Researcher: A methionine in a loop, with acidic residues nearby, marks this site on a bacterial RCK N-terminal domain-containing protein.

The target is: MQLIGYDLVPYEQLNFIQSERHICANCLFKFDENLIDIAVKQGVEFSVICEDLSEAIIANATKAKFIICDTKNAKNFVKMAEFYMFDSKIACVIKDSSELEKLANLGVDTAIFTKGIKNGNF

The starting design, a 68-residue minibinder, is: QSPAERRRYYLRLFVAYGERSGLRRPEEIQARAAELDPAFATLGSRLVRLLERDPARFRELVAEVRAQ

How do they meet?

Modeller: Every structure and binding outcome here is a computer prediction, not a measurement. The methionine is target M85, and binder L43, L47 and L61 lie against it. Binder R7 pairs with target D87, while binder R46, R49 and R53 engage target E82 and D109 between them.

Researcher: What comes of R to T at position 53 with R to Y at position 57?

Modeller: The variant is a far poorer predicted binder. Binder R53, in helix 3, forms a salt bridge with target E82. Binder R57, in helix 4, rests on target F83 and hydrogen-bonds to its backbone. The variant cannot be placed reliably, so its contacts are unknown, but neither replacement is positively charged.

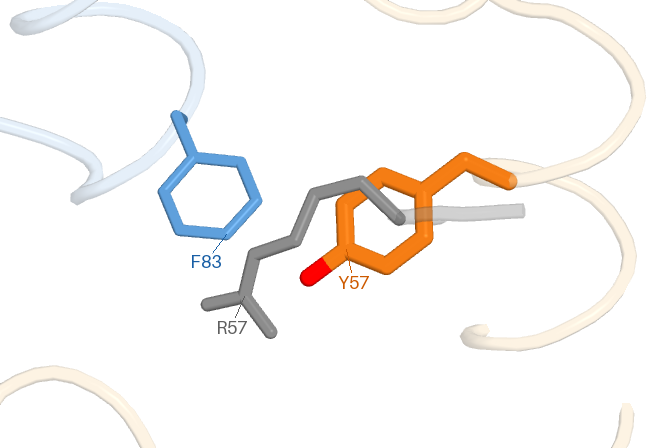
R to Y at position 57 beside target F83, with the old side chain gray, the new one orange and the target blue. Only one of the repeated predictions is pictured each time, with dashes for its possible hydrogen bonds; the text goes by what most predictions agree on, which may be fewer bonds.

Researcher: And R to V at position 7 with R to Y at position 46?

Modeller: That too is a far poorer predicted binder, with no dependable docking. Binder R7, in helix 1, bonds to target D87 and the M85 backbone. Binder R46, in helix 3, bonds to target D109 and the backbones of F86 and S88. Arginine can pair with an acid while donating hydrogen bonds to a loop, which neither replacement is likely to match.

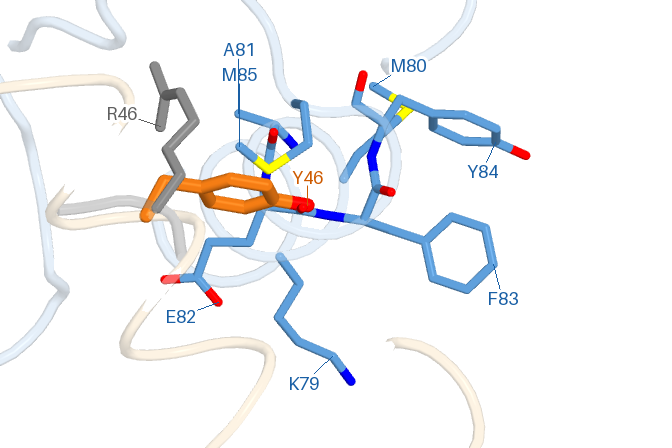
R to Y at position 46, overlaid on the earlier pose, near target A81, E82 and M85.

Researcher: What about R to Y at position 7, R to F at position 46, R to K at position 53 and D to L at position 54?

Modeller: The result is a far poorer predicted binder whose placement is uncertain. Lysine keeps the charge facing target E82, and binder D54, in a loop, only grazes target F83. I suspect the aromatic replacements, which cannot form salt bridges with target D87 and D109.

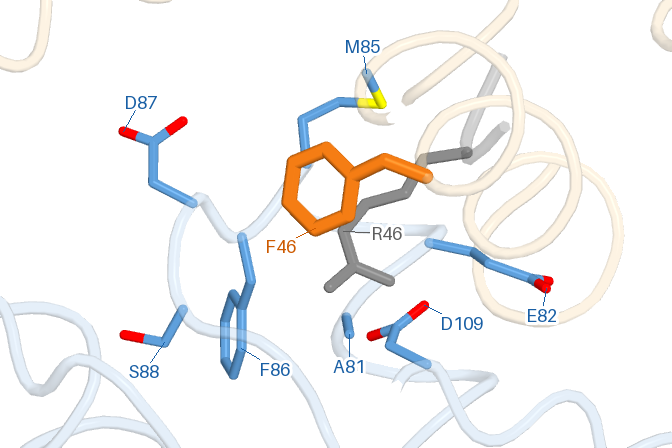
R to F at position 46, overlaid on the earlier pose, near target F86, S88 and D109.

Researcher: How do Y to H at position 9 and L to K at position 51 fare?

Modeller: They make a better predicted binder, which becomes the working design. These positions, in helices 1 and 3, have no lasting target contact before or after, and binder R46 stops resting on target E82. The contacts do not explain the gain.

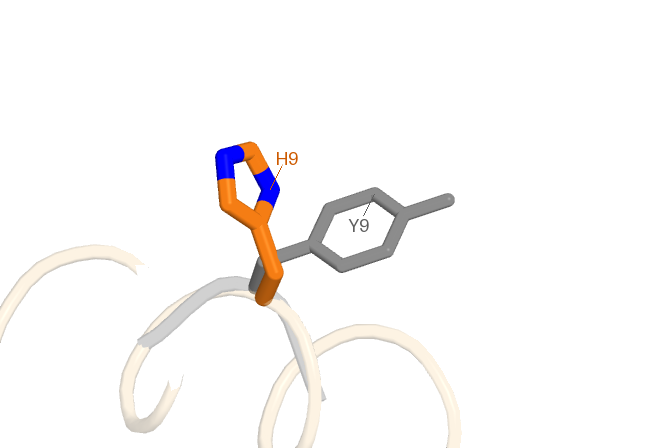
Y to H at position 9, with no target residue near enough to draw.

Researcher: Next, R to H at position 53 and R to W at position 57?

Modeller: This is a far poorer predicted binder, and it finds no clear position on the target. Histidine is shorter than arginine and mostly neutral, so it probably gives up the salt bridge to target E82. Tryptophan offers a broad surface but may miss the backbone of target F83.

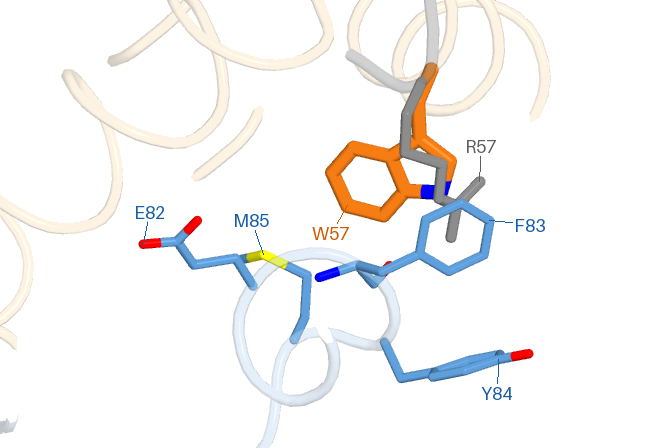
R to W at position 57, overlaid on the earlier pose, near target F83 and Y84.

Researcher: And R to Y at position 7, L to Y at position 50, R to Y at position 53 and R to I at position 57?

Modeller: Again the variant is a far poorer predicted binder, without a trustworthy complex. It removes the arginines that meet target D87, E82 and F83, and enlarges binder L50, which lies against target E82. Lost charge and crowding are both plausible causes.

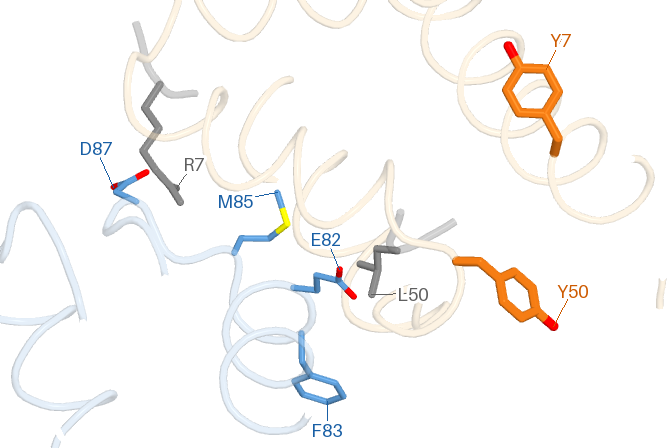
L to Y at position 50 and R to Y at position 7, overlaid on the earlier pose, near target E82, M85 and D87.

Researcher: What does R to Y at position 57 do alone?

Modeller: It gives a far poorer predicted binder. This change by itself is enough to make the docking unreliable. Tyrosine might seem a natural partner for the ring of target F83, but flexible arginine apparently fits better, lying along that residue while bonding to its backbone.

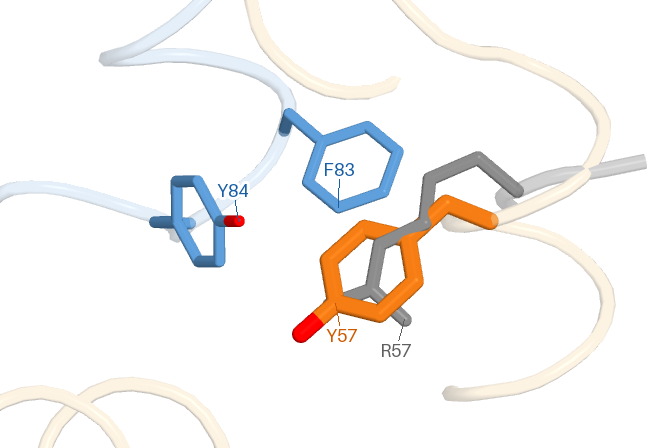
R to Y at position 57, overlaid on the earlier pose, near target F83 and Y84.

Researcher: What about A to I at position 33, E to A at position 35, T to A at position 42 and L to A at position 47?

Modeller: This variant is a far better predicted binder and becomes the working design. Binder positions 33 and 35, in helix 2, make no regular target contact. In helix 3, position 42 still only brushes the target, and A47 nearly gives up leucine's contact with target M85.

Elsewhere, binder R7 loses its bonds to target M85 and D87. The backbone of binder Q1 now hydrogen-bonds to target K63, binder P3 meets target A61, and binder R6 meets target D87. Smaller side chains may let the binder settle differently, though no single change can take the credit.

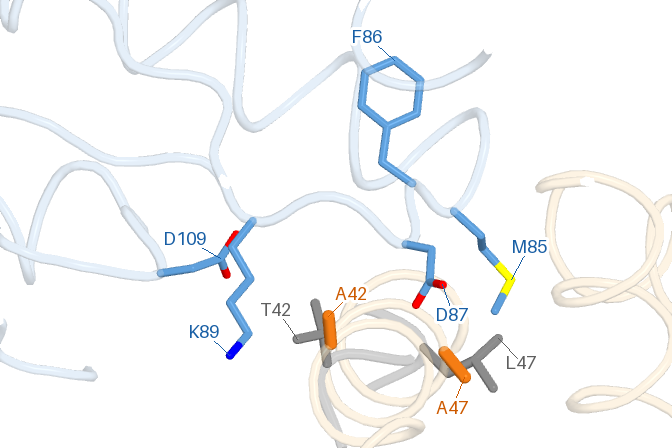
T to A at position 42 and L to A at position 47, near target M85, F86, D87 and K89.

Researcher: Then A to S at position 16, S to N at position 21, F to Y at position 40 and A to T at position 42?

Modeller: Together they yield a far poorer predicted binder. The first three, in helices 1 and 3, have no stable target contact, and position 42 stays marginal. Yet binder Q1, P3 and R6 lose their new contacts while R7 regains its old bonds. That suggests a return to the earlier seating, for reasons the contacts leave unclear.

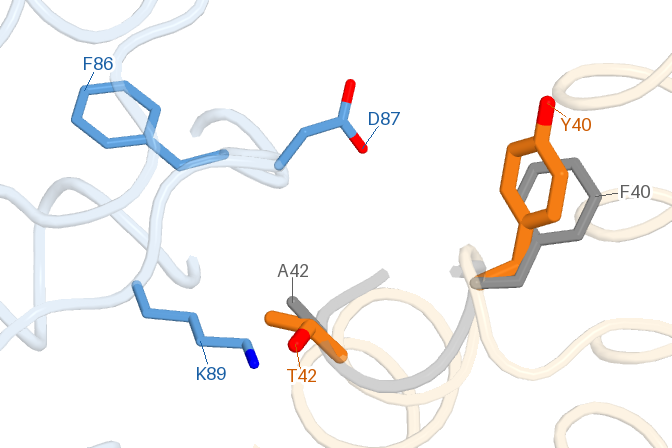
A to T at position 42 and F to Y at position 40, with target F86, D87 and K89.

Researcher: And A to T at position 42, A to L at position 47 and R to E at position 66?

Modeller: That is a poorer predicted binder. Binder T42 bonds to the backbone of target F86 and touches target K89, binder L47 regains target M85, and position 66 in helix 4 stays out of the interface. But the same Q1, P3 and R6 contacts vanish from the binder, so local gains may come at the expense of the wider fit.

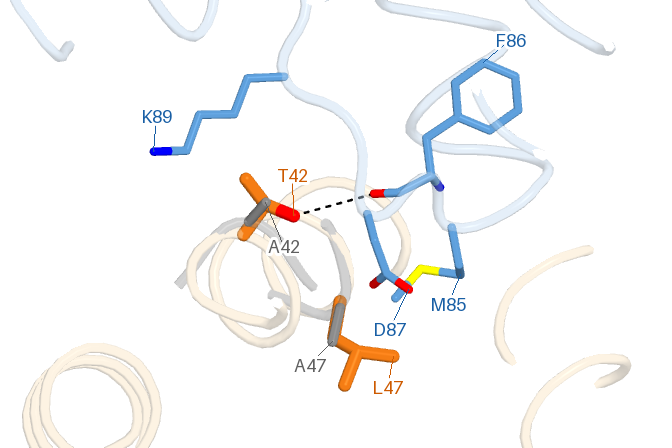
A to T at position 42 and A to L at position 47, near target M85, F86 and K89.

Researcher: What follows from Q to F at position 1, A to V at position 39, L to F at position 43 and L to F at position 61?

Modeller: A far poorer predicted binder, with no settled placement. In the working design, binder Q1 reaches target K63, binder A39 skims target D87, and both leucines lie against target M85. Rigid rings may crowd the methionine, though the changes are not separated.

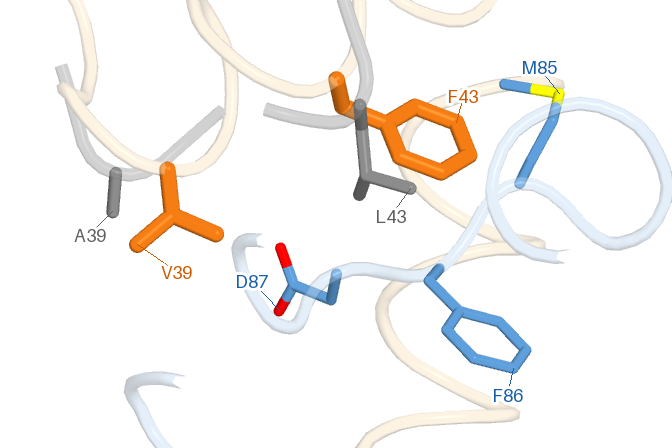
L to F at position 43 and A to V at position 39, overlaid on the earlier pose, near target M85, F86 and D87.

Researcher: How about L to I at position 43, L to F at position 50 and L to D at position 61?

Modeller: It is a far poorer predicted binder and cannot be docked with confidence. All these binder leucines touch target M85. Aspartate would put a charge against that nonpolar side chain, which is probably costly, while the other changes reshape its surroundings.

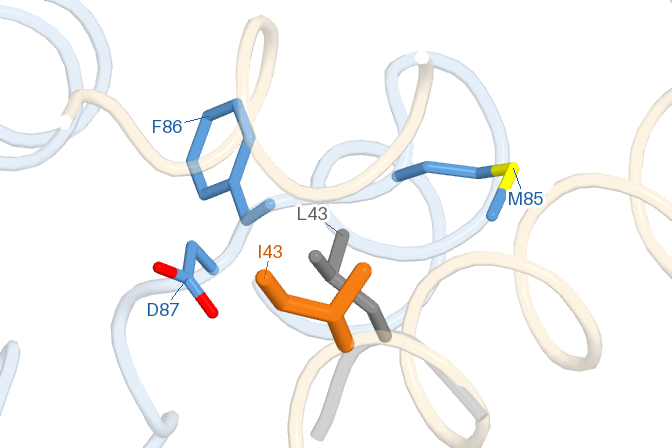
L to I at position 43, overlaid on the earlier pose, near target M85, F86 and D87.

Researcher: And R to E at position 6 with A to L at position 47?

Modeller: The pair makes a far poorer predicted binder, its docking unresolved. Binder R6 forms a salt bridge with target D87, which glutamate would be expected to repel. Leucine adds bulk near target M85, but other variants dock with it, so the charge reversal is the stronger suspect.

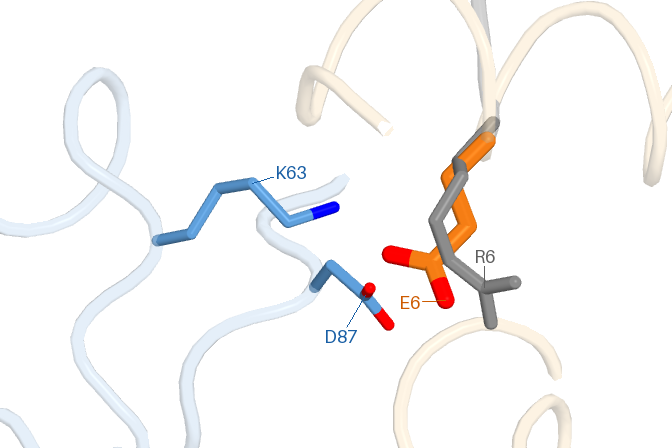
R to E at position 6, overlaid on the earlier pose, near target K63 and D87.

Researcher: What about R to I at position 7 with R to Y at position 53?

Modeller: This is also a far poorer predicted binder with no reliable placement. Binder R7 now simply rests on target M85, which the shorter isoleucine may not reach. Tyrosine cannot replace the salt bridge from binder R53 to target E82. Either loss could matter.

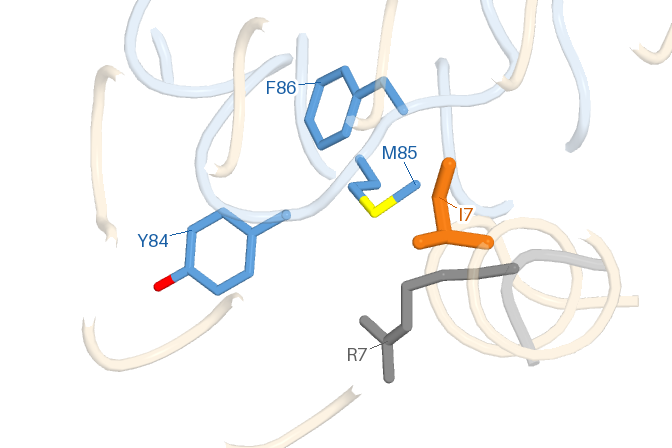
R to I at position 7, overlaid on the earlier pose, near target Y84, M85 and F86.

Researcher: And A to S at position 39?

Modeller: The variant is a better predicted binder and is carried forward. Either side chain, in helix 3, only skims target D87, while binder R46 regains contact with target E82. A hydroxyl may suit this polar edge, but no new hydrogen bond accounts for the gain.

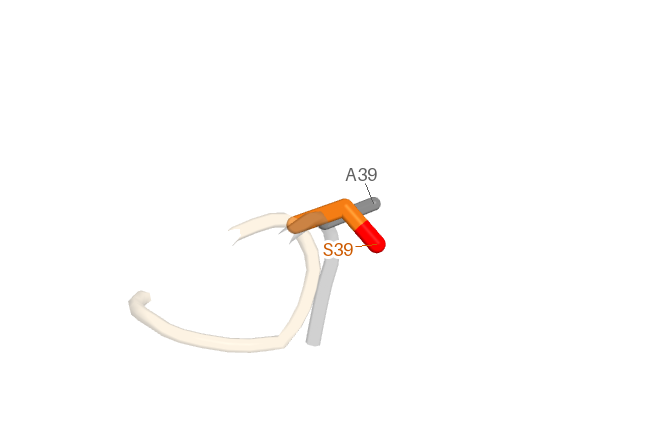
A to S at position 39, with no target residue near enough to draw.

Researcher: What comes of R to A at position 8, A to T at position 42 and S to R at position 45?

Modeller: They give a better predicted binder, the new working design. Binder R45, in helix 3, forms a salt bridge with target D109, which serine hardly reaches. Binder T42 now rests on target D87, and position 8 remains outside the interface. Binder R7 also bonds to the backbone of target Y84, while binder R46 leaves target E82. The added salt bridge is a plausible cause, though it is not isolated.

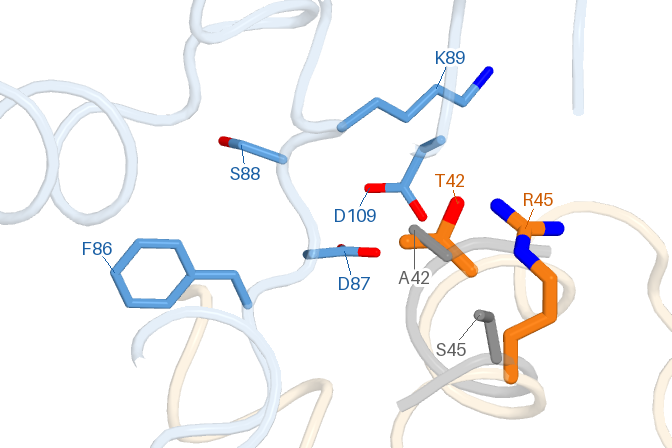
A to T at position 42 and S to R at position 45, near target D87, K89 and D109.

Researcher: What does R to K at position 53 do alone?

Modeller: It is a comparable predicted binder, so the working design keeps arginine. Lysine loses the close packing against target E82 but preserves the salt bridge, suggesting that charge is what counts here.

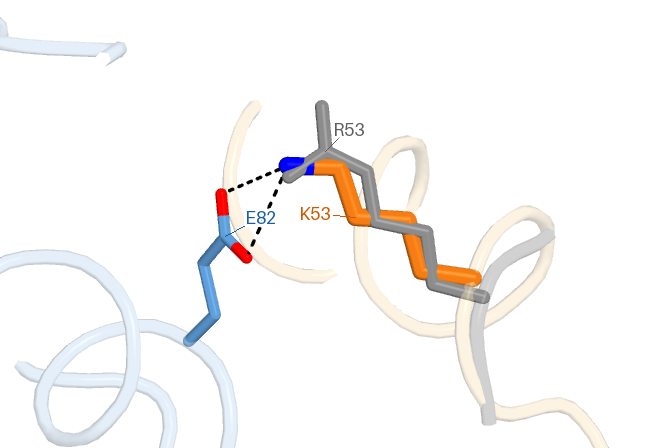
R to K at position 53 beside target E82.

Researcher: And T to Y at position 42 with A to F at position 47?

Modeller: That variant is a far poorer predicted binder. Binder Y42 adds a hydrogen bond to the backbone of target D87 and touches target K89, while binder F47 lies against target M85. However, binder Q1 loses its hydrogen bond, P3 its contact with target A61, and R6 its salt bridge. The larger rings may push that end of the binder away.

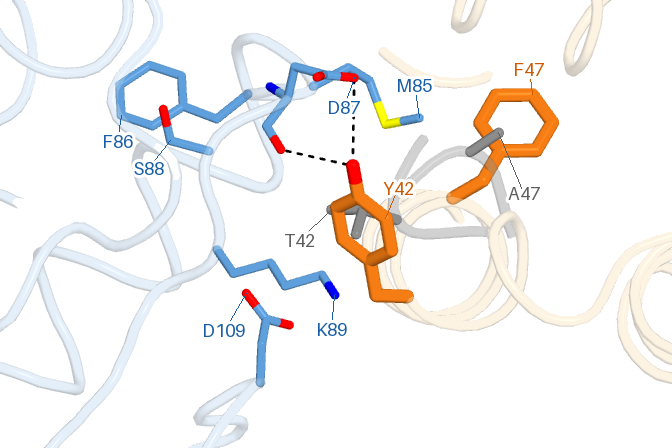
T to Y at position 42 and A to F at position 47, near target M85, D87 and K89.

Researcher: Which design is best overall?

Modeller: The working design, a far better predicted binder than the start, is: QSPAERRAHYLRLFVAYGERSGLRRPEEIQARIAALDPSFATLGRRAVRLKERDPARFRELVAEVRAQ

It carries A8, H9, I33, A35, S39, R45, A47 and K51, with position 42 back at threonine.

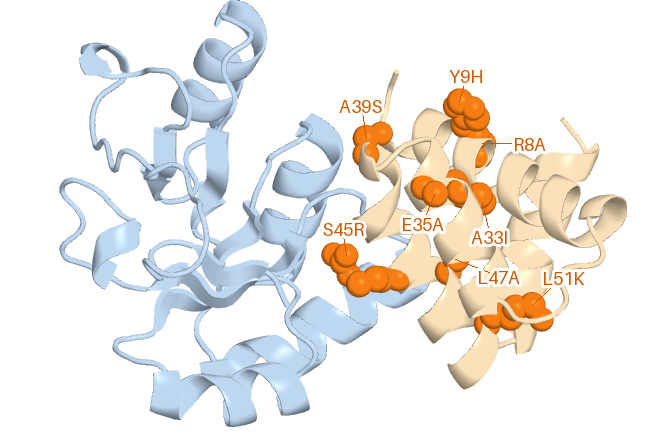
The whole final complex, with the target pale blue, the binder pale orange and side chains that differ from the start as orange spheres.

Researcher: What does this target want from a binder?

Modeller: The predictions favor nonpolar contact around target M85, supplied by binder L11, L43, L50 and L61, with positive charges for the neighboring acids. Binder R6 pairs with target D87, binder R45 and R46 with target D109, and arginine or lysine at position 53 with target E82. Binder R7, R46, R49 and R57 hydrogen-bond to the target backbone, and among these the evidence for arginine is most direct at position 57.

They also favor designs in which binder Q1 and P3 reach target K63 and A61. These have alanine at position 47 and alanine or threonine at 42, although neither position is changed alone. The predictions argue against replacing the interface arginines with neutral or acidic residues, putting charge or large rings around target M85, and adding local contacts at the cost of those near the start of helix 1.